# An antibody against a heavy-metal-associated domain

A tyrosine, followed by a proline in a lysine-rich loop, is the landmark of this site on a heavy-metal-associated domain-containing protein from Allomuricauda. The binder is an antibody Fv with a heavy chain (HC) and a light chain (LC).

Target sequence: MSFLSKNIVPDTRGRIFTTNAETMDDLAEIKRQLLKMKGIDDVTIDHKKYPKELVVRTNRMVSVENIQKEVGKLGFDILSKGIFAI

Starting design: VH: EVQLVESGGGLVQPGGSLRLSCSASGFIFSQKNMHWVRQVPGKGLVWISFTRGARPKTAYADSVRGRFIISRDNAKNTLYLEMNNLRGEDTAVYYCARDILWIFDWGQGTLVTVSS VL: DIQLTQSPDSLAVSLGERATINCKSSQSFDKDDGRGNLLNWYQQRPGQPPRLLIHWASNRASGVPDRFSGSGFGTDFTLTITSLQAEDVAIYYCQQIYYGIATFGQGTKLEIK

All structures, and all verdicts on whether binding rises, falls or holds, are computed rather than measured. Numbering runs sequentially along each chain, not by an antibody scheme. Residues marked HC or LC are the binder's, and unmarked ones are the target's. Each round modifies the best design so far and is compared with it.

## The heavy-chain loops

Q: So if I introduce HC Gln31Phe and LC Ser62Glu, does predicted binding go down?

A: Yes, it drops. In CDR-H1, HC Phe31 rests on the same helix residues as the glutamine, Gly72 and Lys73, so the ring finds no new partner. LC 62 gives up a faint touch on Ile86, and HC Arg55 leaves Phe76, though HC Lys57 gains a salt bridge to Glu22. Neither substitution is kept.

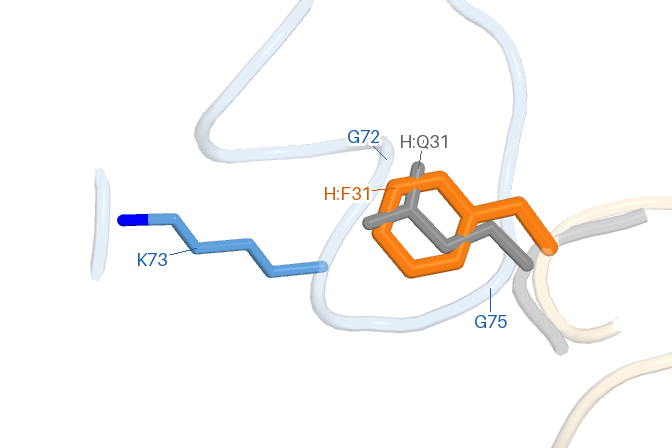
HC Gln31Phe beside Gly72, Lys73 and Gly75, with the old side chain gray, the new one orange and target residues blue. These views use one predicted model apiece and draw its polar contacts as dashes; some don't hold up in repeat predictions, and the text doesn't count them.

Q: Do HC Lys32Val and HC Asn33Asp improve predicted binding, or are they a liability?

A: They're a liability. HC Asp33 gains a hydrogen bond to Asn20, but valine cannot replace the salt bridge from HC Lys32 to Asp77. HC Arg52 also loses its bridge to Asp26. Removing a positive charge while adding a negative one probably suits this acidic patch poorly.

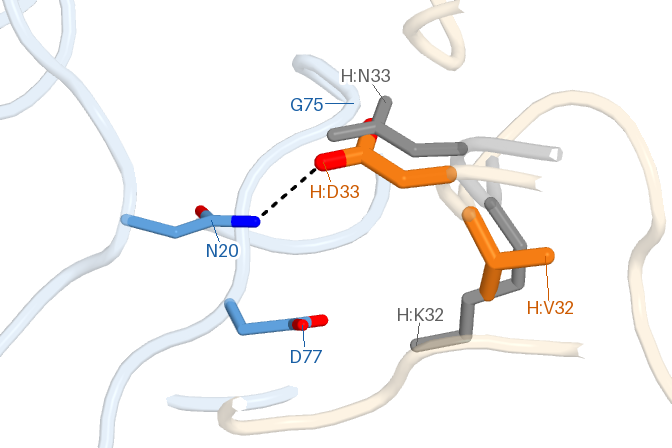
HC Lys32Val and HC Asn33Asp with Asn20, Gly75 and Asp77.

Q: Is the variant with HC Asp99Glu and HC Leu101Met predicted to improve on the best design so far?

A: Yes, it is an improvement, and both carry forward. In CDR-H3, the aspartate only grazes Asp77, whereas the longer HC Glu99 hydrogen-bonds to Asn20. HC Met101 keeps the backbone hydrogen bond to Asp77 and the packing on Asp77 and Leu79, while trading Thr19 and Asn20 for Ile78. Its flexible chain may fit this hydrophobic strand well, but either change could be responsible.

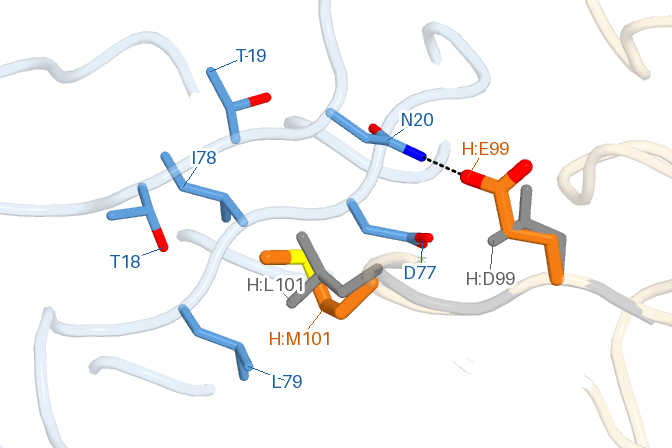
HC Asp99Glu and HC Leu101Met among Thr18, Thr19, Asn20, Asp77, Ile78 and Leu79.

## Around Asn20, Tyr50 and Pro51

Q: If I introduce HC Glu99Ser and LC Leu38Asn, does modelled binding fall?

A: Yes, it falls. The short serine loses the hydrogen bond to Asn20. LC 38, in CDR-L1, exchanges nonpolar packing on Pro51 for packing and a hydrogen bond with Tyr50. The whole pose shifts, and HC Arg55 loses Asp26 and Phe76, so the cost may be spread across the interface.

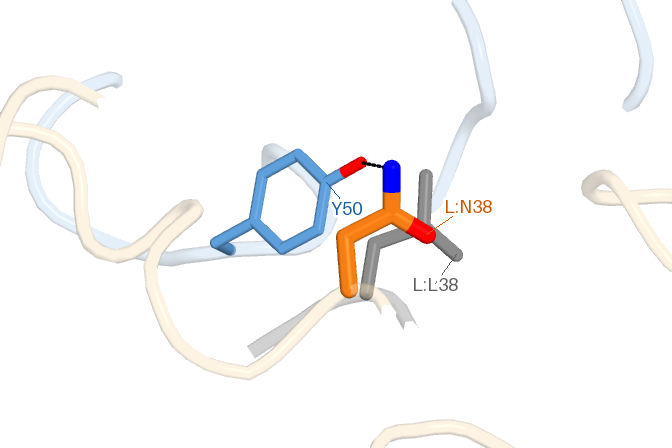
LC Leu38Asn beside Tyr50, with the old binder laid onto the new pose.

Q: Are HC Gln31Tyr and LC Phe29Asp expected to help or to be a liability?

A: They're a serious liability. HC Tyr31 adds Lys73 to its contact with Gly72, but LC Asp29 abandons the packing that phenylalanine made on Tyr50. The pose moves, breaking the links from HC Arg55 to Asp26 and HC Glu99 to Asn20. Putting a charge in place of a ring beside Tyr50 is a plausible cause, though it is not tested alone.

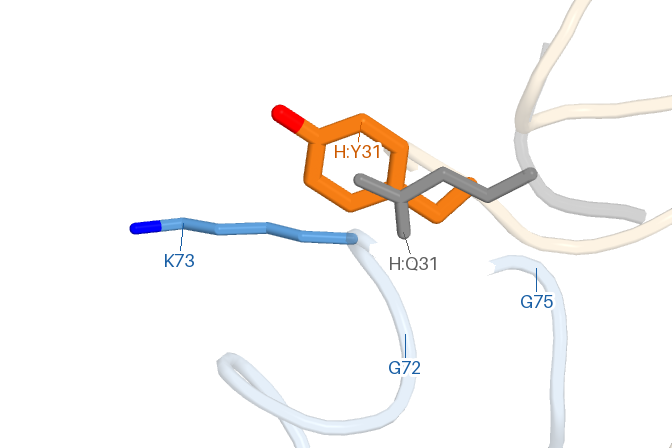
HC Gln31Tyr near Gly72, Lys73 and Gly75.

Q: Is the HC Trp102Phe and LC Tyr99Phe variant a predicted improvement?

A: Yes, and both substitutions stay. HC Phe102 covers Thr19, Asn20 and Pro51 with a smaller ring than tryptophan. In CDR-L3, LC Phe99 loses the hydrogen bond to Lys52 but still packs on Glu22 and Tyr50, with backbone hydrogen bonds to both. Plain rings may fit more comfortably, although the contacts do not clearly explain the gain, and HC Glu99 even lets go of Asn20.

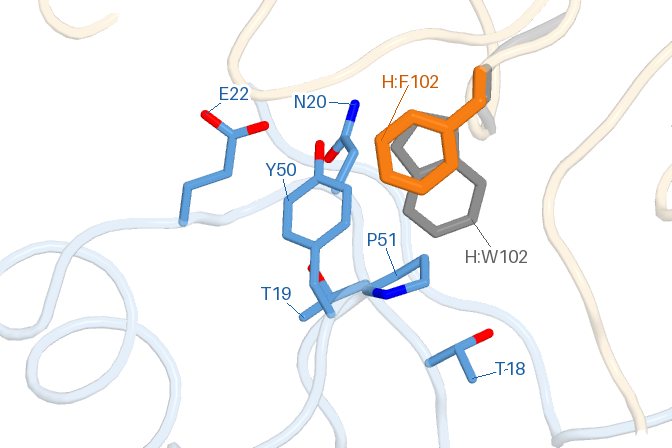
HC Trp102Phe with Thr18, Thr19, Asn20, Glu22, Tyr50 and Pro51.

## The flanks of the site

Q: So if I introduce HC Gln31Leu and HC Ile100Ala, does computed binding go down?

A: Yes, it declines. HC Leu31 moves from Gly72 to Gly75, and the small HC Ala100 hardly reaches Asp77, where isoleucine packs. HC Arg55 again slips off Phe76. Every more hydrophobic replacement for HC Gln31 has fared worse, but always alongside another substitution.

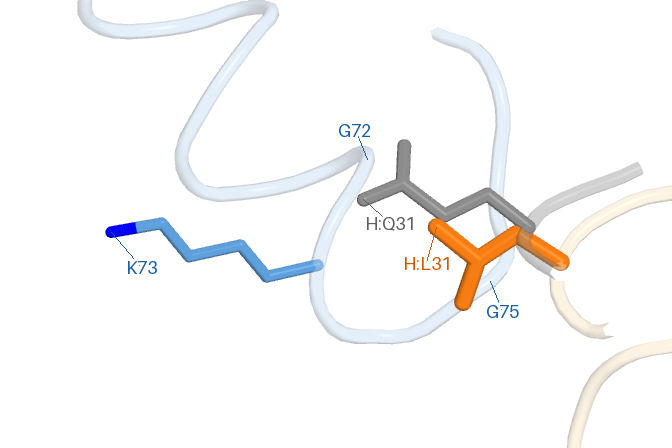
HC Gln31Leu near Gly72, Lys73 and Gly75.

Q: Do HC Ile100Lys and LC Trp56Tyr improve predicted binding, or hurt it?

A: Neither; the pair is neutral and is not adopted. HC Lys100 only brushes Asp77 and Ile86, forming no salt bridge despite its charge. In CDR-L2, the smaller LC Tyr56 keeps Phe84 but loses Pro51. New packing on Tyr50 by HC Phe102 and LC Leu38 may compensate.

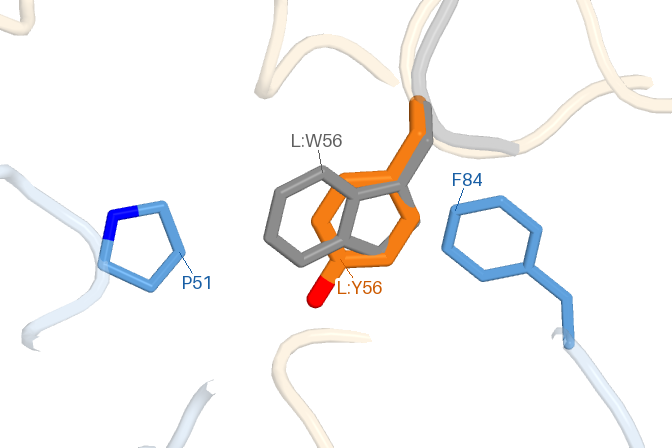
LC Trp56Tyr with Pro51 and Phe84.

Q: Is HC Arg52Lys with LC Tyr98Ile predicted to beat the best design so far?

A: No, it is a step backward. In CDR-H2, HC Arg52 bridges to Asp26 and lies against Phe76, while lysine does neither. Arginine's longer reach and flat guanidinium group may matter beyond its charge. LC Ile98 still packs on Tyr50, but neighbouring LC Phe99 loses its hold there, so both changes are suspects.

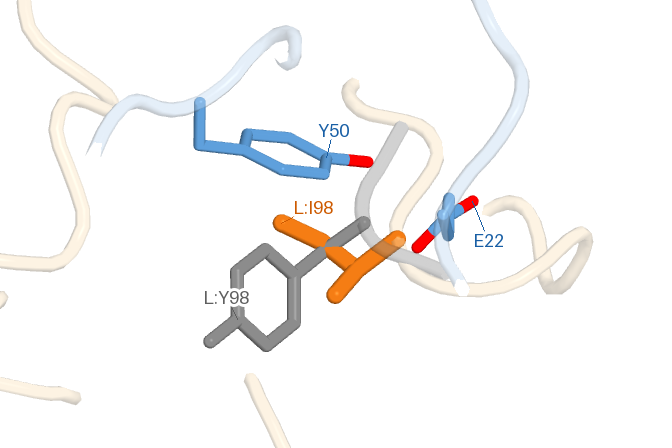
LC Tyr98Ile with Glu22 and Tyr50.

Q: If I introduce LC Phe29Ile and LC Leu38Tyr, does predicted binding drop?

A: No, it holds steady, and the earlier residues stay. LC Ile29 still packs on Tyr50, and LC Tyr38 on Pro51. LC Phe99 loses Tyr50, while HC Glu99 regains Asn20. Set against the earlier aspartate and asparagine, this suggests that hydrophobic surface matters more than exact shape at these positions.

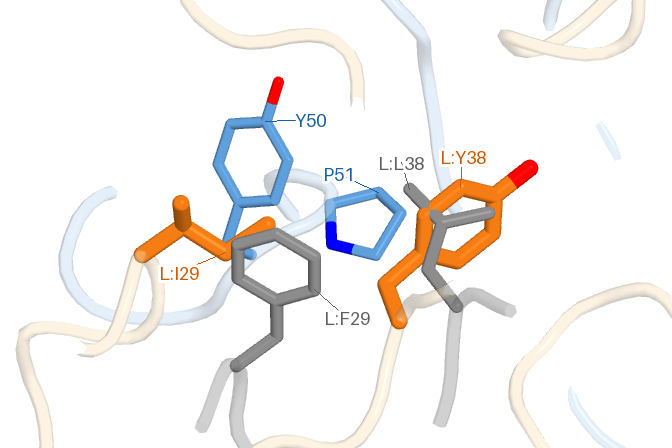
LC Phe29Ile and LC Leu38Tyr beside Tyr50 and Pro51.

## CDR-H3 and the light-chain loops

Q: Do HC Met101Ile and LC Asn59Asp help modelled binding, or are they a liability?

A: They're a major liability. HC Ile101 keeps methionine's contacts and adds Asn20 and Pro51, so broader contact is no guarantee of a better design. LC Asp59 loses the asparagine's packing on Phe84, HC Arg52 loses Asp26, and LC Tyr98 leaves Tyr50. A branched side chain may strain CDR-H3, or a charge may be unwelcome beside Phe84; this round cannot separate the two.

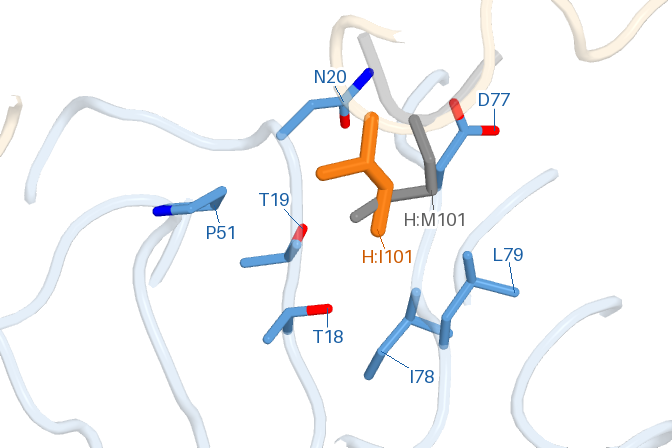
HC Met101Ile among Thr18, Thr19, Asn20, Pro51, Asp77, Ile78 and Leu79.

Q: Is the variant with LC Asp33Leu and LC Gly100Arg a predicted improvement?

A: No, it is roughly equal and is set aside. Leucine at LC 33 removes both a salt bridge to Lys81 and a like-charge approach to Glu53, effects that may cancel. Where glycine only skims Glu22, LC Arg100 makes a backbone hydrogen bond, but its charge yields no salt bridge.

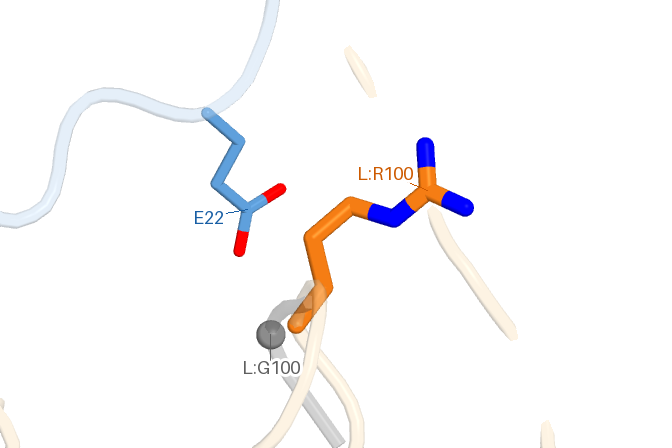
LC Gly100Arg beside Glu22.

Q: So if I introduce HC Ile100Tyr and LC Lys31Asp, does predicted binding go down?

A: No, it goes up, and both carry forward. HC Tyr100 keeps the packing on Asp77 and extends it to Ile86, which lysine only brushed. HC Glu99 regains Asn20, despite sitting near the like-charged Asp77, and LC Trp56 picks up Thr18. LC 31 has no lasting target contact before or after, so the ring is the likelier contributor, though an indirect charge effect remains possible.

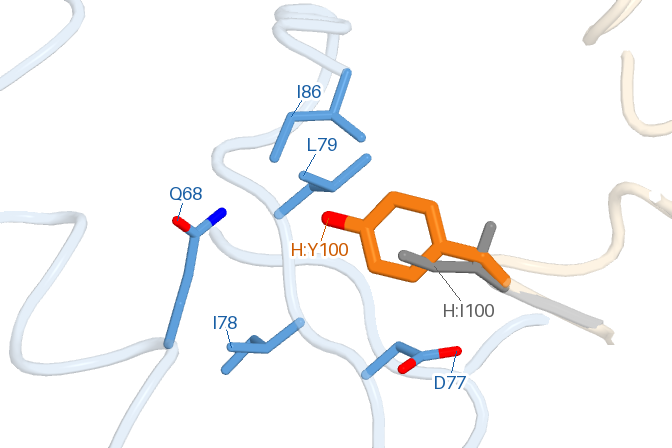
HC Ile100Tyr with Gln68, Asp77, Ile78, Leu79 and Ile86.

Q: Are HC Phe102Val and LC Gly100Leu expected to improve binding, or are they a liability?

A: They're a severe liability. HC Val102 loses all of the ring's packing on Thr19, Asn20 and Pro51. LC Leu100 preserves the backbone hydrogen bond that glycine now makes to Glu22. Since arginine is tolerated at LC 100, the missing ring is the more probable cause.

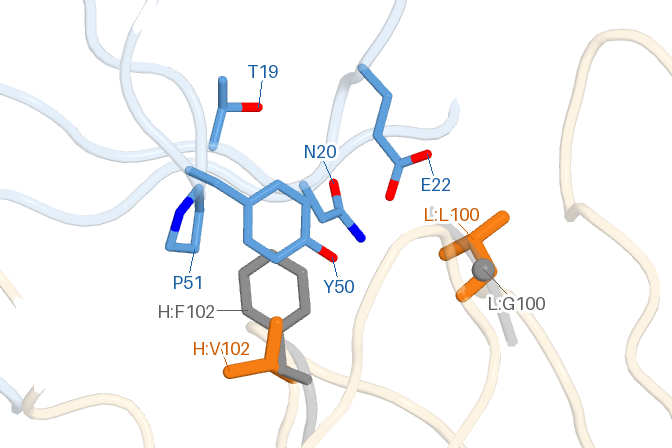
HC Phe102Val and LC Gly100Leu with Thr19, Asn20, Glu22, Tyr50 and Pro51.

Q: Is LC Tyr98Phe with LC Gly100Val predicted to improve on the best design so far?

A: No, they are about level, and neither substitution is kept. LC Phe98 packs on Tyr50 as tyrosine does, so the hydroxyl seems dispensable. LC Val100 retains the bond to Glu22, as expected of a contact made through the backbone.

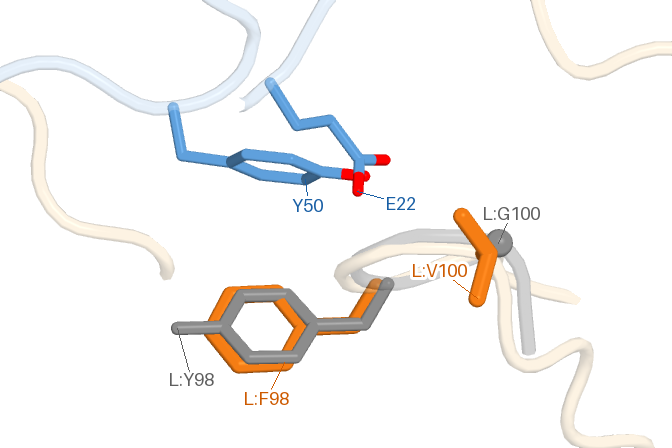
LC Tyr98Phe and LC Gly100Val beside Glu22 and Tyr50.

## What this target wants

The best design overall combines HC Asp99Glu, HC Ile100Tyr, HC Leu101Met, HC Trp102Phe, LC Lys31Asp and LC Tyr99Phe. It is predicted to bind far better than the start, and its modelled interface is confident.

Final design: VH: EVQLVESGGGLVQPGGSLRLSCSASGFIFSQKNMHWVRQVPGKGLVWISFTRGARPKTAYADSVRGRFIISRDNAKNTLYLEMNNLRGEDTAVYYCAREYMFIFDWGQGTLVTVSS VL: DIQLTQSPDSLAVSLGERATINCKSSQSFDDDDGRGNLLNWYQQRPGQPPRLLIHWASNRASGVPDRFSGSGFGTDFTLTITSLQAEDVAIYYCQQIYFGIATFGQGTKLEIK

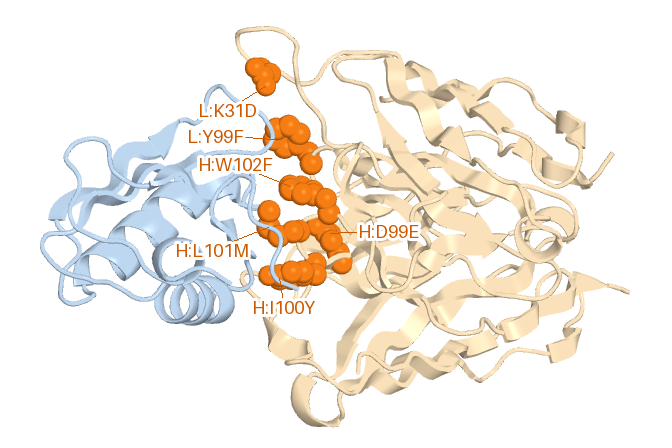
The whole final complex, with the target pale blue, the binder pale orange and the side chains that differ from the start as orange spheres.

Because substitutions come in pairs, single-position preferences are inferences. In CDR-H3, the predictions favor glutamate at HC 99 to reach Asn20, tyrosine at HC 100 across Asp77 and Ile86, and methionine at HC 101 along Ile78 and Leu79. HC 102 appears to need a ring over Thr19, Asn20 and Pro51.

Around Tyr50 and Pro51, they favor hydrophobic side chains at LC 29 and LC 38 and rings at LC 98 and LC 99, with LC Trp56 and LC Asn59 against Phe84. LC 100 works through its backbone and seems permissive. The target's acidic residues are best met by HC Lys32 at Asp77, HC Arg52 and HC Arg55 at Asp26, and HC Lys57 at Glu22.

The predictions argue against removing those HC Lys32 and HC Arg52 salt bridges, shrinking HC 99, HC 100 or HC 102 to small side chains, and putting isoleucine at HC 101. They also discourage greasy replacements for HC Gln31, asparagine at LC 38, and aspartate at LC 29 or LC 59, beside the target's aromatic rings.